Client: The target is the TRF2-interacting telomeric protein/Rap1 C-terminal domain-containing protein from unclassified Betaproteobacteria, possibly just one domain of it.

Target sequence: MIWMEHSEALSIVRSLANGVDPGNGEAFAPESPYQRVETVRALFVAAEALEQAGRAERRRSELPAKTGQPWSENEDRNLLASFDAGRGLADLAAEHQRTQTGIRARLVKYGRLAG

The starting design, a 64-residue minibinder: PPPSSAEIALVVARAILIELRDRARAKIERNGGGTPAMRENLRKLKSLIAVISALIEKRRRARQ

Here is the predicted structure of the unmutated complex.
């Protein structure tokens, strides 16, 4: 599998957009097709798309594994038992691999917290 | 639905990278298999084309 991180890809595309050959670090000649205004404009837009994709990927990887997944009856039971035993929201979020917001919403649904 | 301006720009960027890949490959052939640096540059260009291709495909599927 061919792999490259979005940050490396972005660096290369930005080099091209600035008129620099990423393979040797030298500027393209003024008459080069890589110096055409339309090409440069397209490369800057592509760099923005890569940056946005990288930010979206980081946001997804920062979320706990079960974020957005449905709750089973067993998980609900475990949540309520742990909460009733005095566990804080931060510990519950870690235990269930969900956000604190998700834990709070579920506890509100079951009447353990005020919404 | 038609592709967004970002998808079109990624297609243009991919075409540019393909041309650079072809030039890098030709340089390696002219120089008897090239240096390790030349071969690594070719590998990076291939990897970048794959990354851009995946982004184009993801955007295309999202339009469906």
């Amino acid at each position: 599998m061919i792999w490259m991180e979005h940050s490396e890809a972005l660096s290369i595309v930005r080099s091209l957009a600035n008129g620099v050959d990423p393979g040797n670090g030298e500027a393209f000649a003024p008459e080069s097709p890589y110096q055409r205004v339309e090409t440069v404009r397209a490369l800057f837009v592509a760099a923005e798309a890569l940056e946005q994709a990288g930010r979206a990927e980081r946001r997804r990887s920062e979320l706990p594994a079960k974020t957005g997944q449905p709750w089973s009856e067993n998980e609900d039971r475990n949540l309520l038992a742990s909460f009733d035993a005095g566990r804080g929201l931060a510990d519950l979020a870690a235990e269930h691999q969900r956000t604190q917001t998700g834990i709070r919403a579920r506890l509100v649904k079951y009447g353990r917290l005020a919404g | 639905p038609p592709p967004s301006s970002a998808e079109i720009a990624l297609v243009v960027a991919r075409a540019i990278l393909i041309e650079l890949r072809d030039r890098a490959r030709a340089k390696i052939e002219r120089n008897g298999g090239g240096t390790p640096a030349m071969r690594e540059n070719l590998r990076k260009l291939k990897s970048l084309i794959a990354v851009i291709s995946a982004l184009i495909e993801k955007r295309r599927r999202a339009r469906q």

How does it sit?

Consultant: All structures and effects on binding here are computed, not measured. Two binder helices lie against a mostly helical, nonpolar surface. In helix 1, A9, L10 and V12 cover the target's A42, V45, A46 and A49, while I16, L17 and L20 gather around target L16 and Y34. In helix 2, S47, L48, A50 and V51 meet the target's N-terminal stretch, and I52 and L55 rest on target L50.

Client: Take A6Y/A13W in helix 1. A6 grazes target V45 and A49, and A13 grazes target L43 and A46. What happens?

Consultant: Predicted affinity decreases sharply, and no reliable binding arrangement emerges. Two large rings may hold the helix off the target, though either could be responsible.

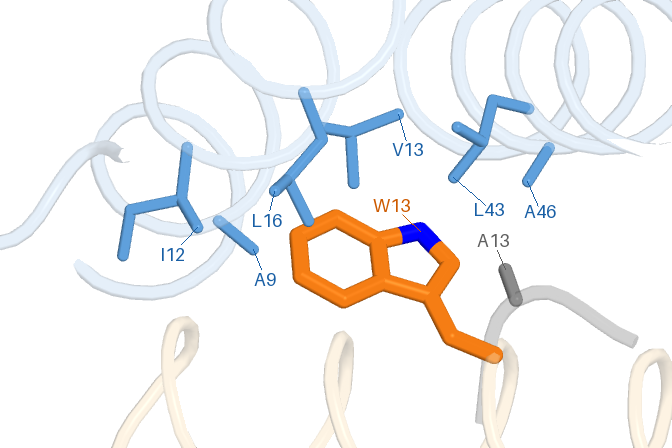
A13W near target V13, L16, L43 and A46, with the old side chain gray, the new one orange and target residues blue. Throughout, dashed lines are the polar contacts of just the one model drawn; the text goes by what most predictions agree on, which may be fewer bonds.

Client: And I16V/K44S? I16 lies against target Y34, T39 and L43, while K44, in helix 2, just reaches target M4 and E8.

Consultant: This mutant is far inferior to the start by the score, and its placement is uncertain. Both side chains get shorter, but their effects cannot be separated.

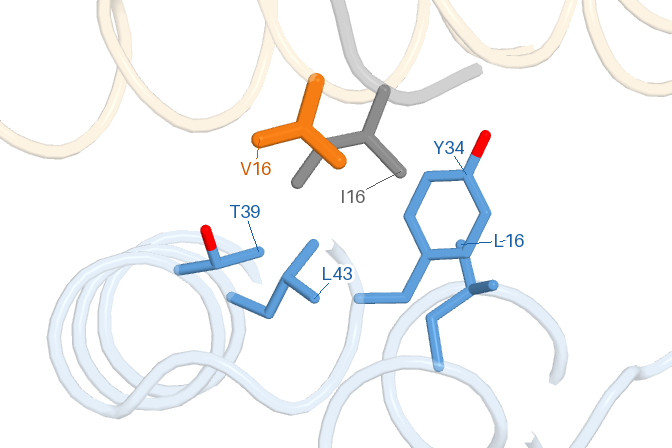
I16V among target L16, Y34, T39 and L43.

Client: What about L48M alone? The leucine nestles among target M4, A9, I12 and V13.

Consultant: There is a large decrease in predicted affinity, with no well-defined complex. Methionine is also nonpolar, so its longer, more flexible shape may be the difficulty.

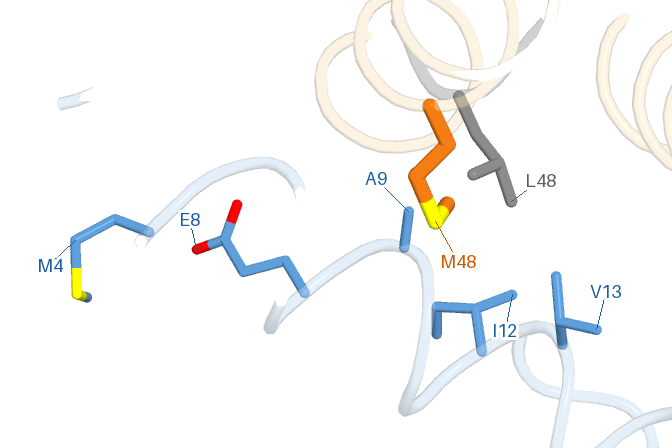
L48M beside target M4, E8, A9, I12 and V13.

Client: How does A13K/V51L fare? A13 sits at the edge of target L43 and A46, and V51 leans on target M4.

Consultant: It is far inferior by the score and finds no convincing fit. Lysine may bury a charge among nonpolar residues, although the larger leucine could also interfere.

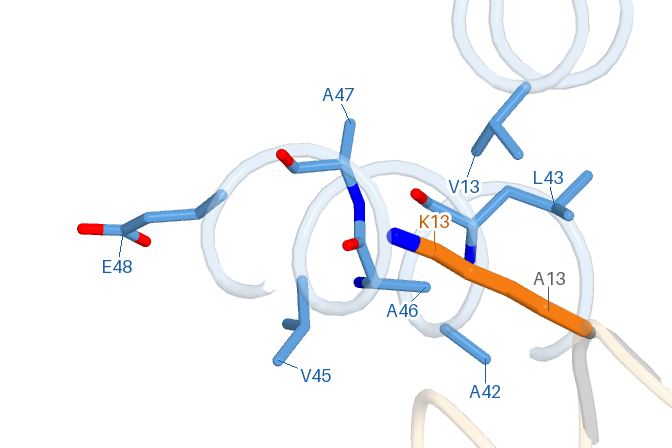
A13K laid onto the earlier pose, near target V13, L43 and A46.

Client: What does K44L do to the lysine that skims target M4 and E8?

Consultant: Predicted affinity decreases steeply, and the binder cannot be placed reliably. Losing a positive charge near the target's acidic E8 is a plausible cause.

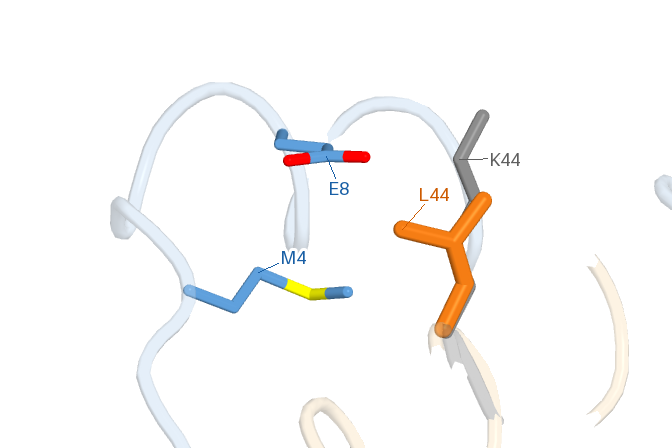
K44L laid onto the earlier pose, beside target M4 and E8.

Client: Consider L48M/I52G. L48 contacts target M4, A9, I12 and V13, and I52 contacts target L50.

Consultant: By the score it is far inferior, again without a dependable structure. L48M does that alone, so any added cost of glycine, which removes a side chain and tends to loosen helices, is hidden.

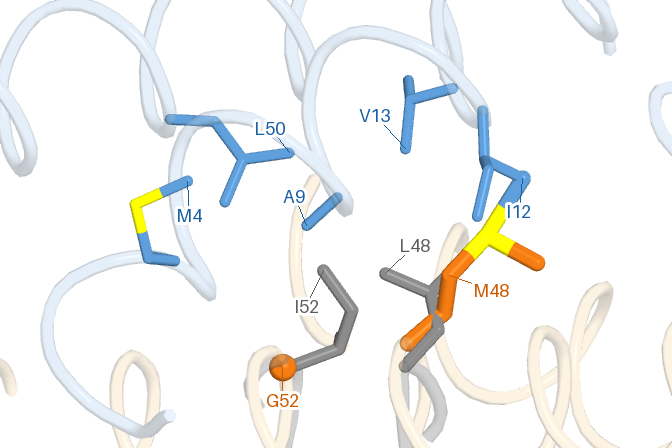
L48M/I52G with target M4, A9, I12, V13 and L50.

Client: And L48D, in that same patch around target A9 and I12?

Consultant: Predicted affinity decreases greatly, and no clear pose appears. A carboxylate probably pays heavily for shedding water among nonpolar neighbors. The start remains the best design so far.

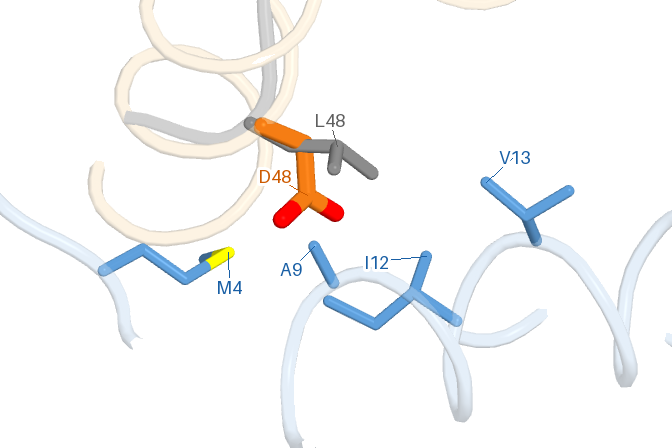
L48D laid onto the earlier pose, among target M4, A9, I12 and V13.

Client: What of S5E/I16V, both in helix 1? S5 brushes target V45, and I16 meets target Y34, T39 and L43.

Consultant: Predicted affinity increases greatly, making this the best design so far, and both mutations carry forward. E5 still only brushes target V45, and V16 keeps just target Y34, so the contacts do not explain the gain. Glutamate may stabilize the helix better than serine. Since I16V also appears in a far inferior mutant, it cannot simply take the credit.

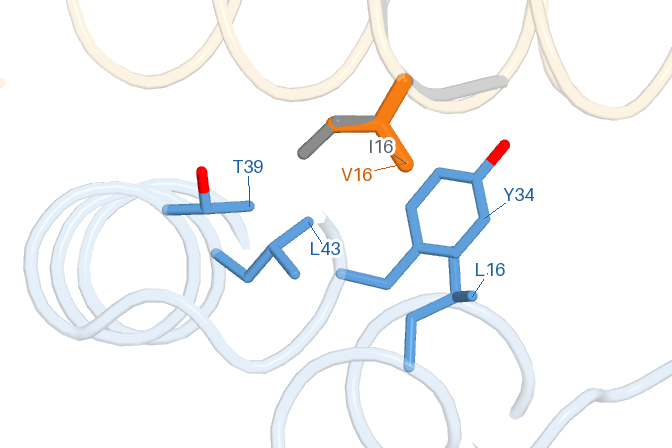
I16V with target L16, Y34, T39 and L43.

Client: From there, how about V16I/N41M? V16 touches target Y34, and N41, in helix 2, touches G23 in a target loop.

Consultant: That mutant is far inferior by the score. I16 meets target T39 and A42, while M41 reaches target L16, which binder L17 no longer touches. Binder K46 picks up target I2. This suggests a shift to a less favorable seating, which either mutation might cause.

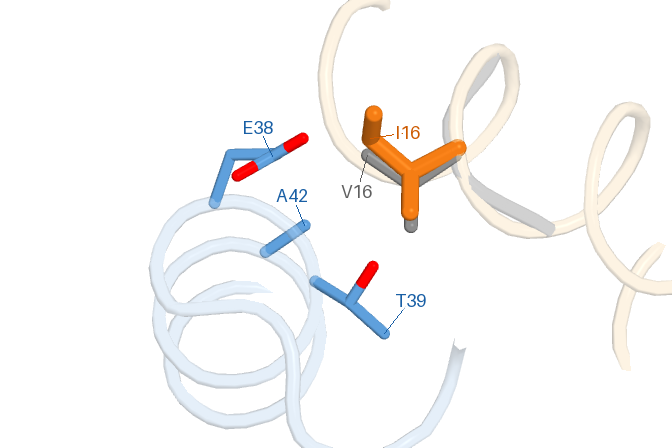
V16I near target E38, T39 and A42, with the old binder laid onto the new pose.

Client: And A13L/L20I? A13 lightly touches target L43 and A46, while L20 rests on target L16 and Y34.

Consultant: Predicted affinity decreases. L13 contacts target A42 and L43, and I20 contacts target P33 and Y34. Binder E19 forms a salt bridge with target R36, but binder R23 also approaches that positive charge. Binder L10, V12 and V16 lose their hold on target A49, A42 and Y34, respectively, so helix 1 seems displaced.

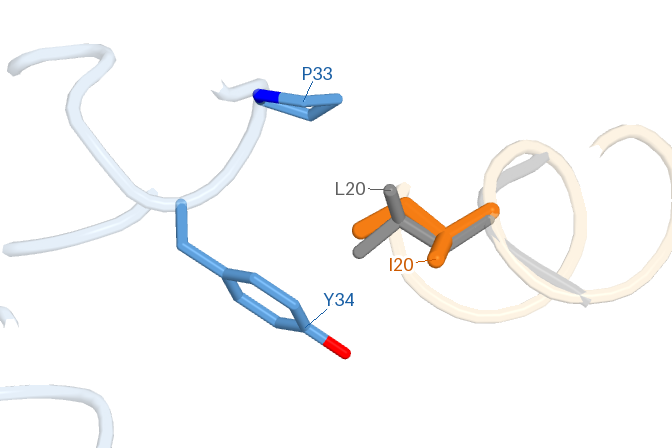
L20I beside target P33 and Y34, with the old binder laid onto the new pose.

Client: What happens with E19P? The glutamate, in helix 1, lies along target Y34.

Consultant: The result is far inferior by the score. P19 hardly reaches target Y34, and because proline lacks a backbone hydrogen-bond donor, it probably distorts the helix too.

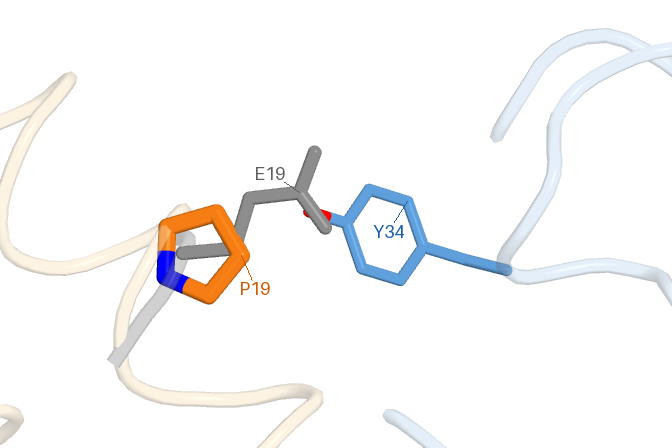
E19P beside target Y34.

Client: How about A50M in helix 2, where the alanine now only grazes target I2?

Consultant: Predicted affinity increases, and A50M joins the best design so far. M50 lies against target W3, binder S47 hydrogen-bonds to that tryptophan's backbone, and binder R23 gains contact with target Y34. A long, flexible side chain likely suits the broad ring and helps steady the target's N-terminus.

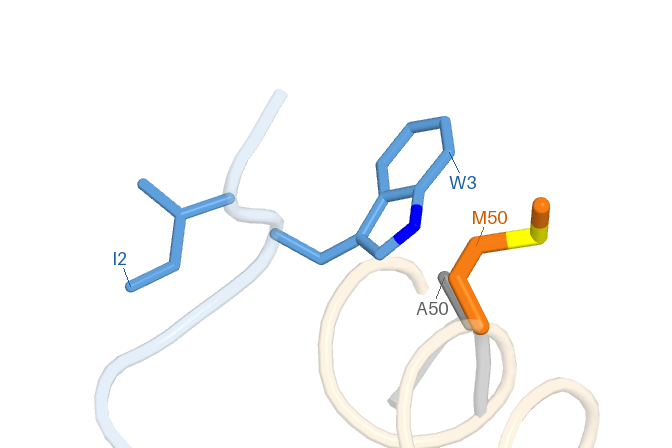
A50M near target I2 and W3.

Client: And R14Y/L48I? R14, in helix 1, has no lasting target contact, and L48 still meets target M4, A9, I12 and V13.

Consultant: This pair is far inferior by the score. Y14 finds no steady partner, and I48 loses target V13. Three polar links of the best design so far also vanish: binder E19 to target Y34, binder K44 to target E8, and binder S47 to target W3. Isoleucine's branch near the backbone may alter the seating, but R14Y cannot be ruled out.

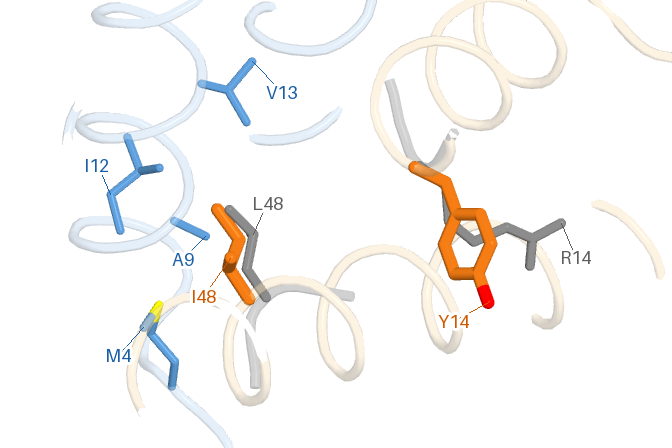
R14Y/L48I with target M4, A9, I12 and V13.

Client: What about K44L/V51A? K44 touches target M4 and forms a salt bridge with target E8, while V51 now contacts target W3.

Consultant: Predicted affinity decreases sharply, leaving no trustworthy pose. Leucine cannot keep the salt bridge, and K44L alone is harmful in the starting design, so V51A's share is unknown.

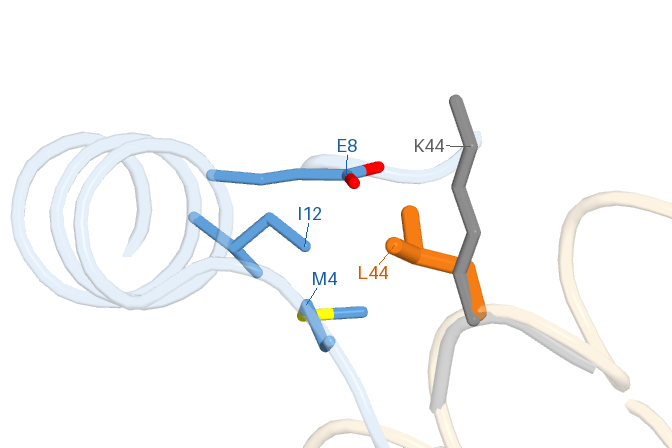
K44L laid onto the earlier pose, near target M4, E8 and I12.

Client: Take E19I/S47I. E19 lies against target Y34 and hydrogen-bonds to it. S47 touches target W3 and M4 and hydrogen-bonds to the tryptophan's backbone.

Consultant: It is far inferior by the score, with no settled complex. Isoleucine's side chain can make neither hydrogen bond, which may account for the loss.

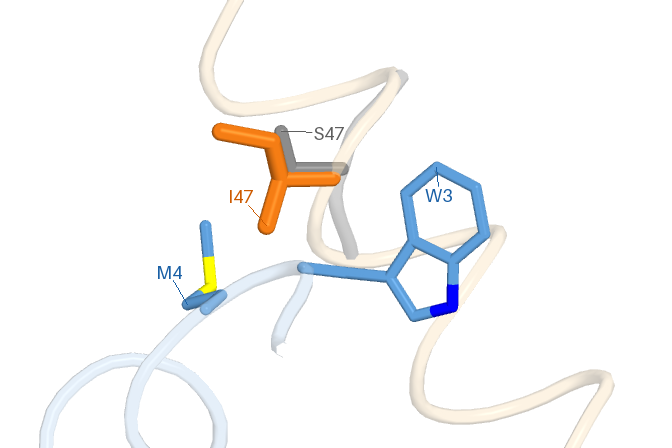
S47I laid onto the earlier pose, beside target W3 and M4.

Client: How does L55D fare? That helix 2 leucine covers target L50 and A53.

Consultant: A large decrease in predicted affinity follows. D55 only skims target A49, L50 and A53, and binder S47 and M50 lose their respective hydrogen bond and packing with target W3. Binder L10 gains target L50, and binder R59 hydrogen-bonds to the backbone of target A49, but these apparently cannot offset a charge on a nonpolar patch.

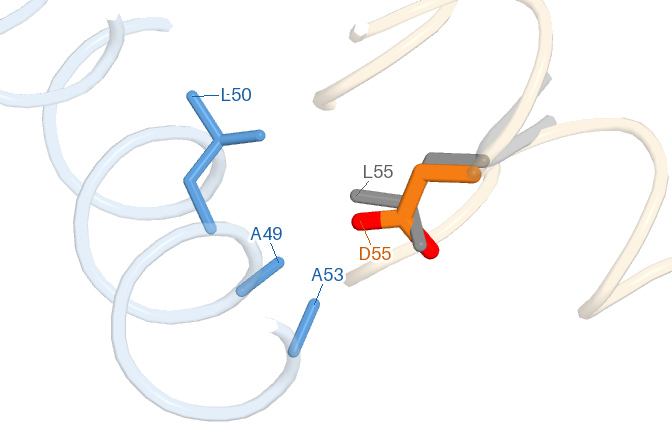
L55D near target A49, L50 and A53.

Client: And L48S/R59Y? L48 sits among target M4, A9, I12 and V13, and R59, late in helix 2, grazes target A49 and Q52.

Consultant: This mutant is superior by the score and becomes the best design so far. S48 contacts only target A9, and Y59 brushes target A49. Binder R43 takes over the salt bridge to target E8 from binder K44, which still touches that glutamate but leaves target M4. Binder E40 brings a like charge near target E8, and binder R23 eases off target Y34. A small, neutral serine may let helix 2 settle differently, though neither mutation is isolated.

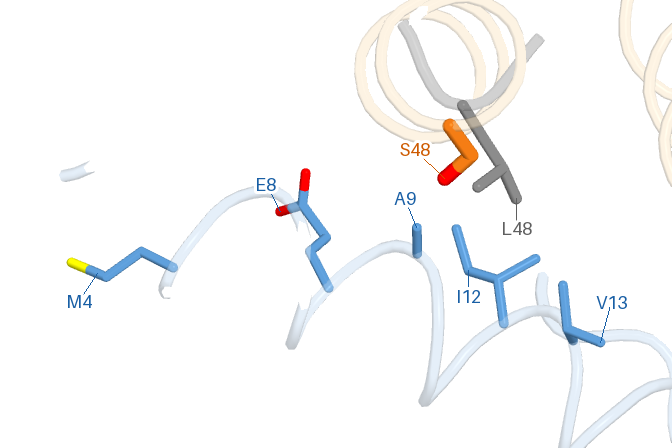
L48S among target M4, E8, A9, I12 and V13.

Client: What of A13L/R23Q in helix 1? A13 makes glancing contact with target L43 and A46, as R23 does with target Y34.

Consultant: Predicted affinity is essentially unchanged, so neither mutation is kept. L13 meets target V13, L43 and A46, and Q23 hydrogen-bonds to target Y34. Leucine seems to fit in this setting, but the added contacts bring no net benefit.

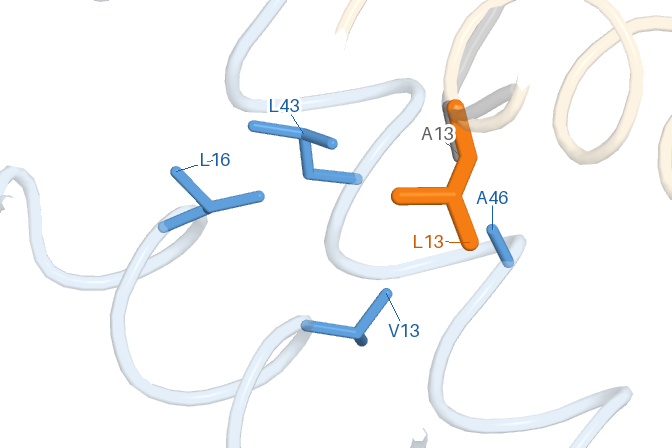
A13L near target V13, L16, L43 and A46.

Client: Which design is best overall?

Consultant: The one carrying S5E/I16V/L48S/A50M/R59Y, which is far superior to the start by the score and has a confidently predicted interface.

Its sequence: PPPSEAEIALVVARAVLIELRDRARAKIERNGGGTPAMRENLRKLKSSIMVISALIEKYRRARQ

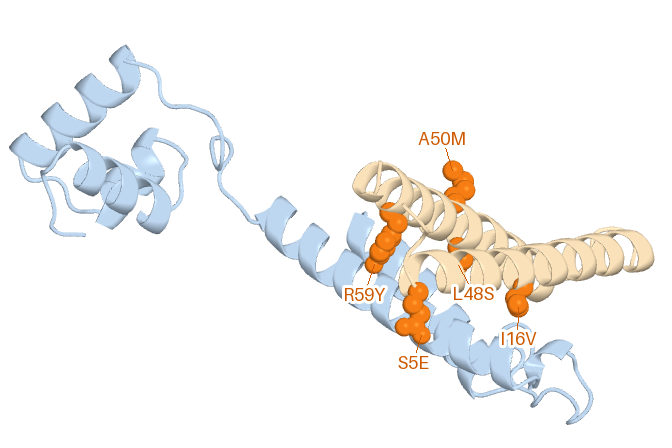
The whole final complex, with the target pale blue, the binder pale orange and side chains that differ from the start as orange spheres.

Client: So what does this target want from a binder?

Consultant: The predictions favor a nonpolar face with polar partners at its edges. On helix 1, A9, L10 and V12 cover the target's surface from A42 to A49, while V16, L17 and L20 fit around target L16 and Y34. On helix 2, V51 meets target E5, H6 and A9, and I52 and L55 cover the patch around target L50. At the edges, binder E19 hydrogen-bonds to target Y34, and positive R43 and K44 face target E8.

Methionine is favored at binder position 50, the only gain traced to a single mutation, although its contact with target W3 is not prominent in the final model. S5E/I16V and L48S/R59Y are supported only as pairs.

The predictions disfavor aspartate at binder position 48 or 55, methionine at 48, proline at 19 and leucine at 44. Tryptophan or lysine at 13, isoleucine at 48 and isoleucines at 19 and 47 also look risky, though that evidence comes only from combined mutations.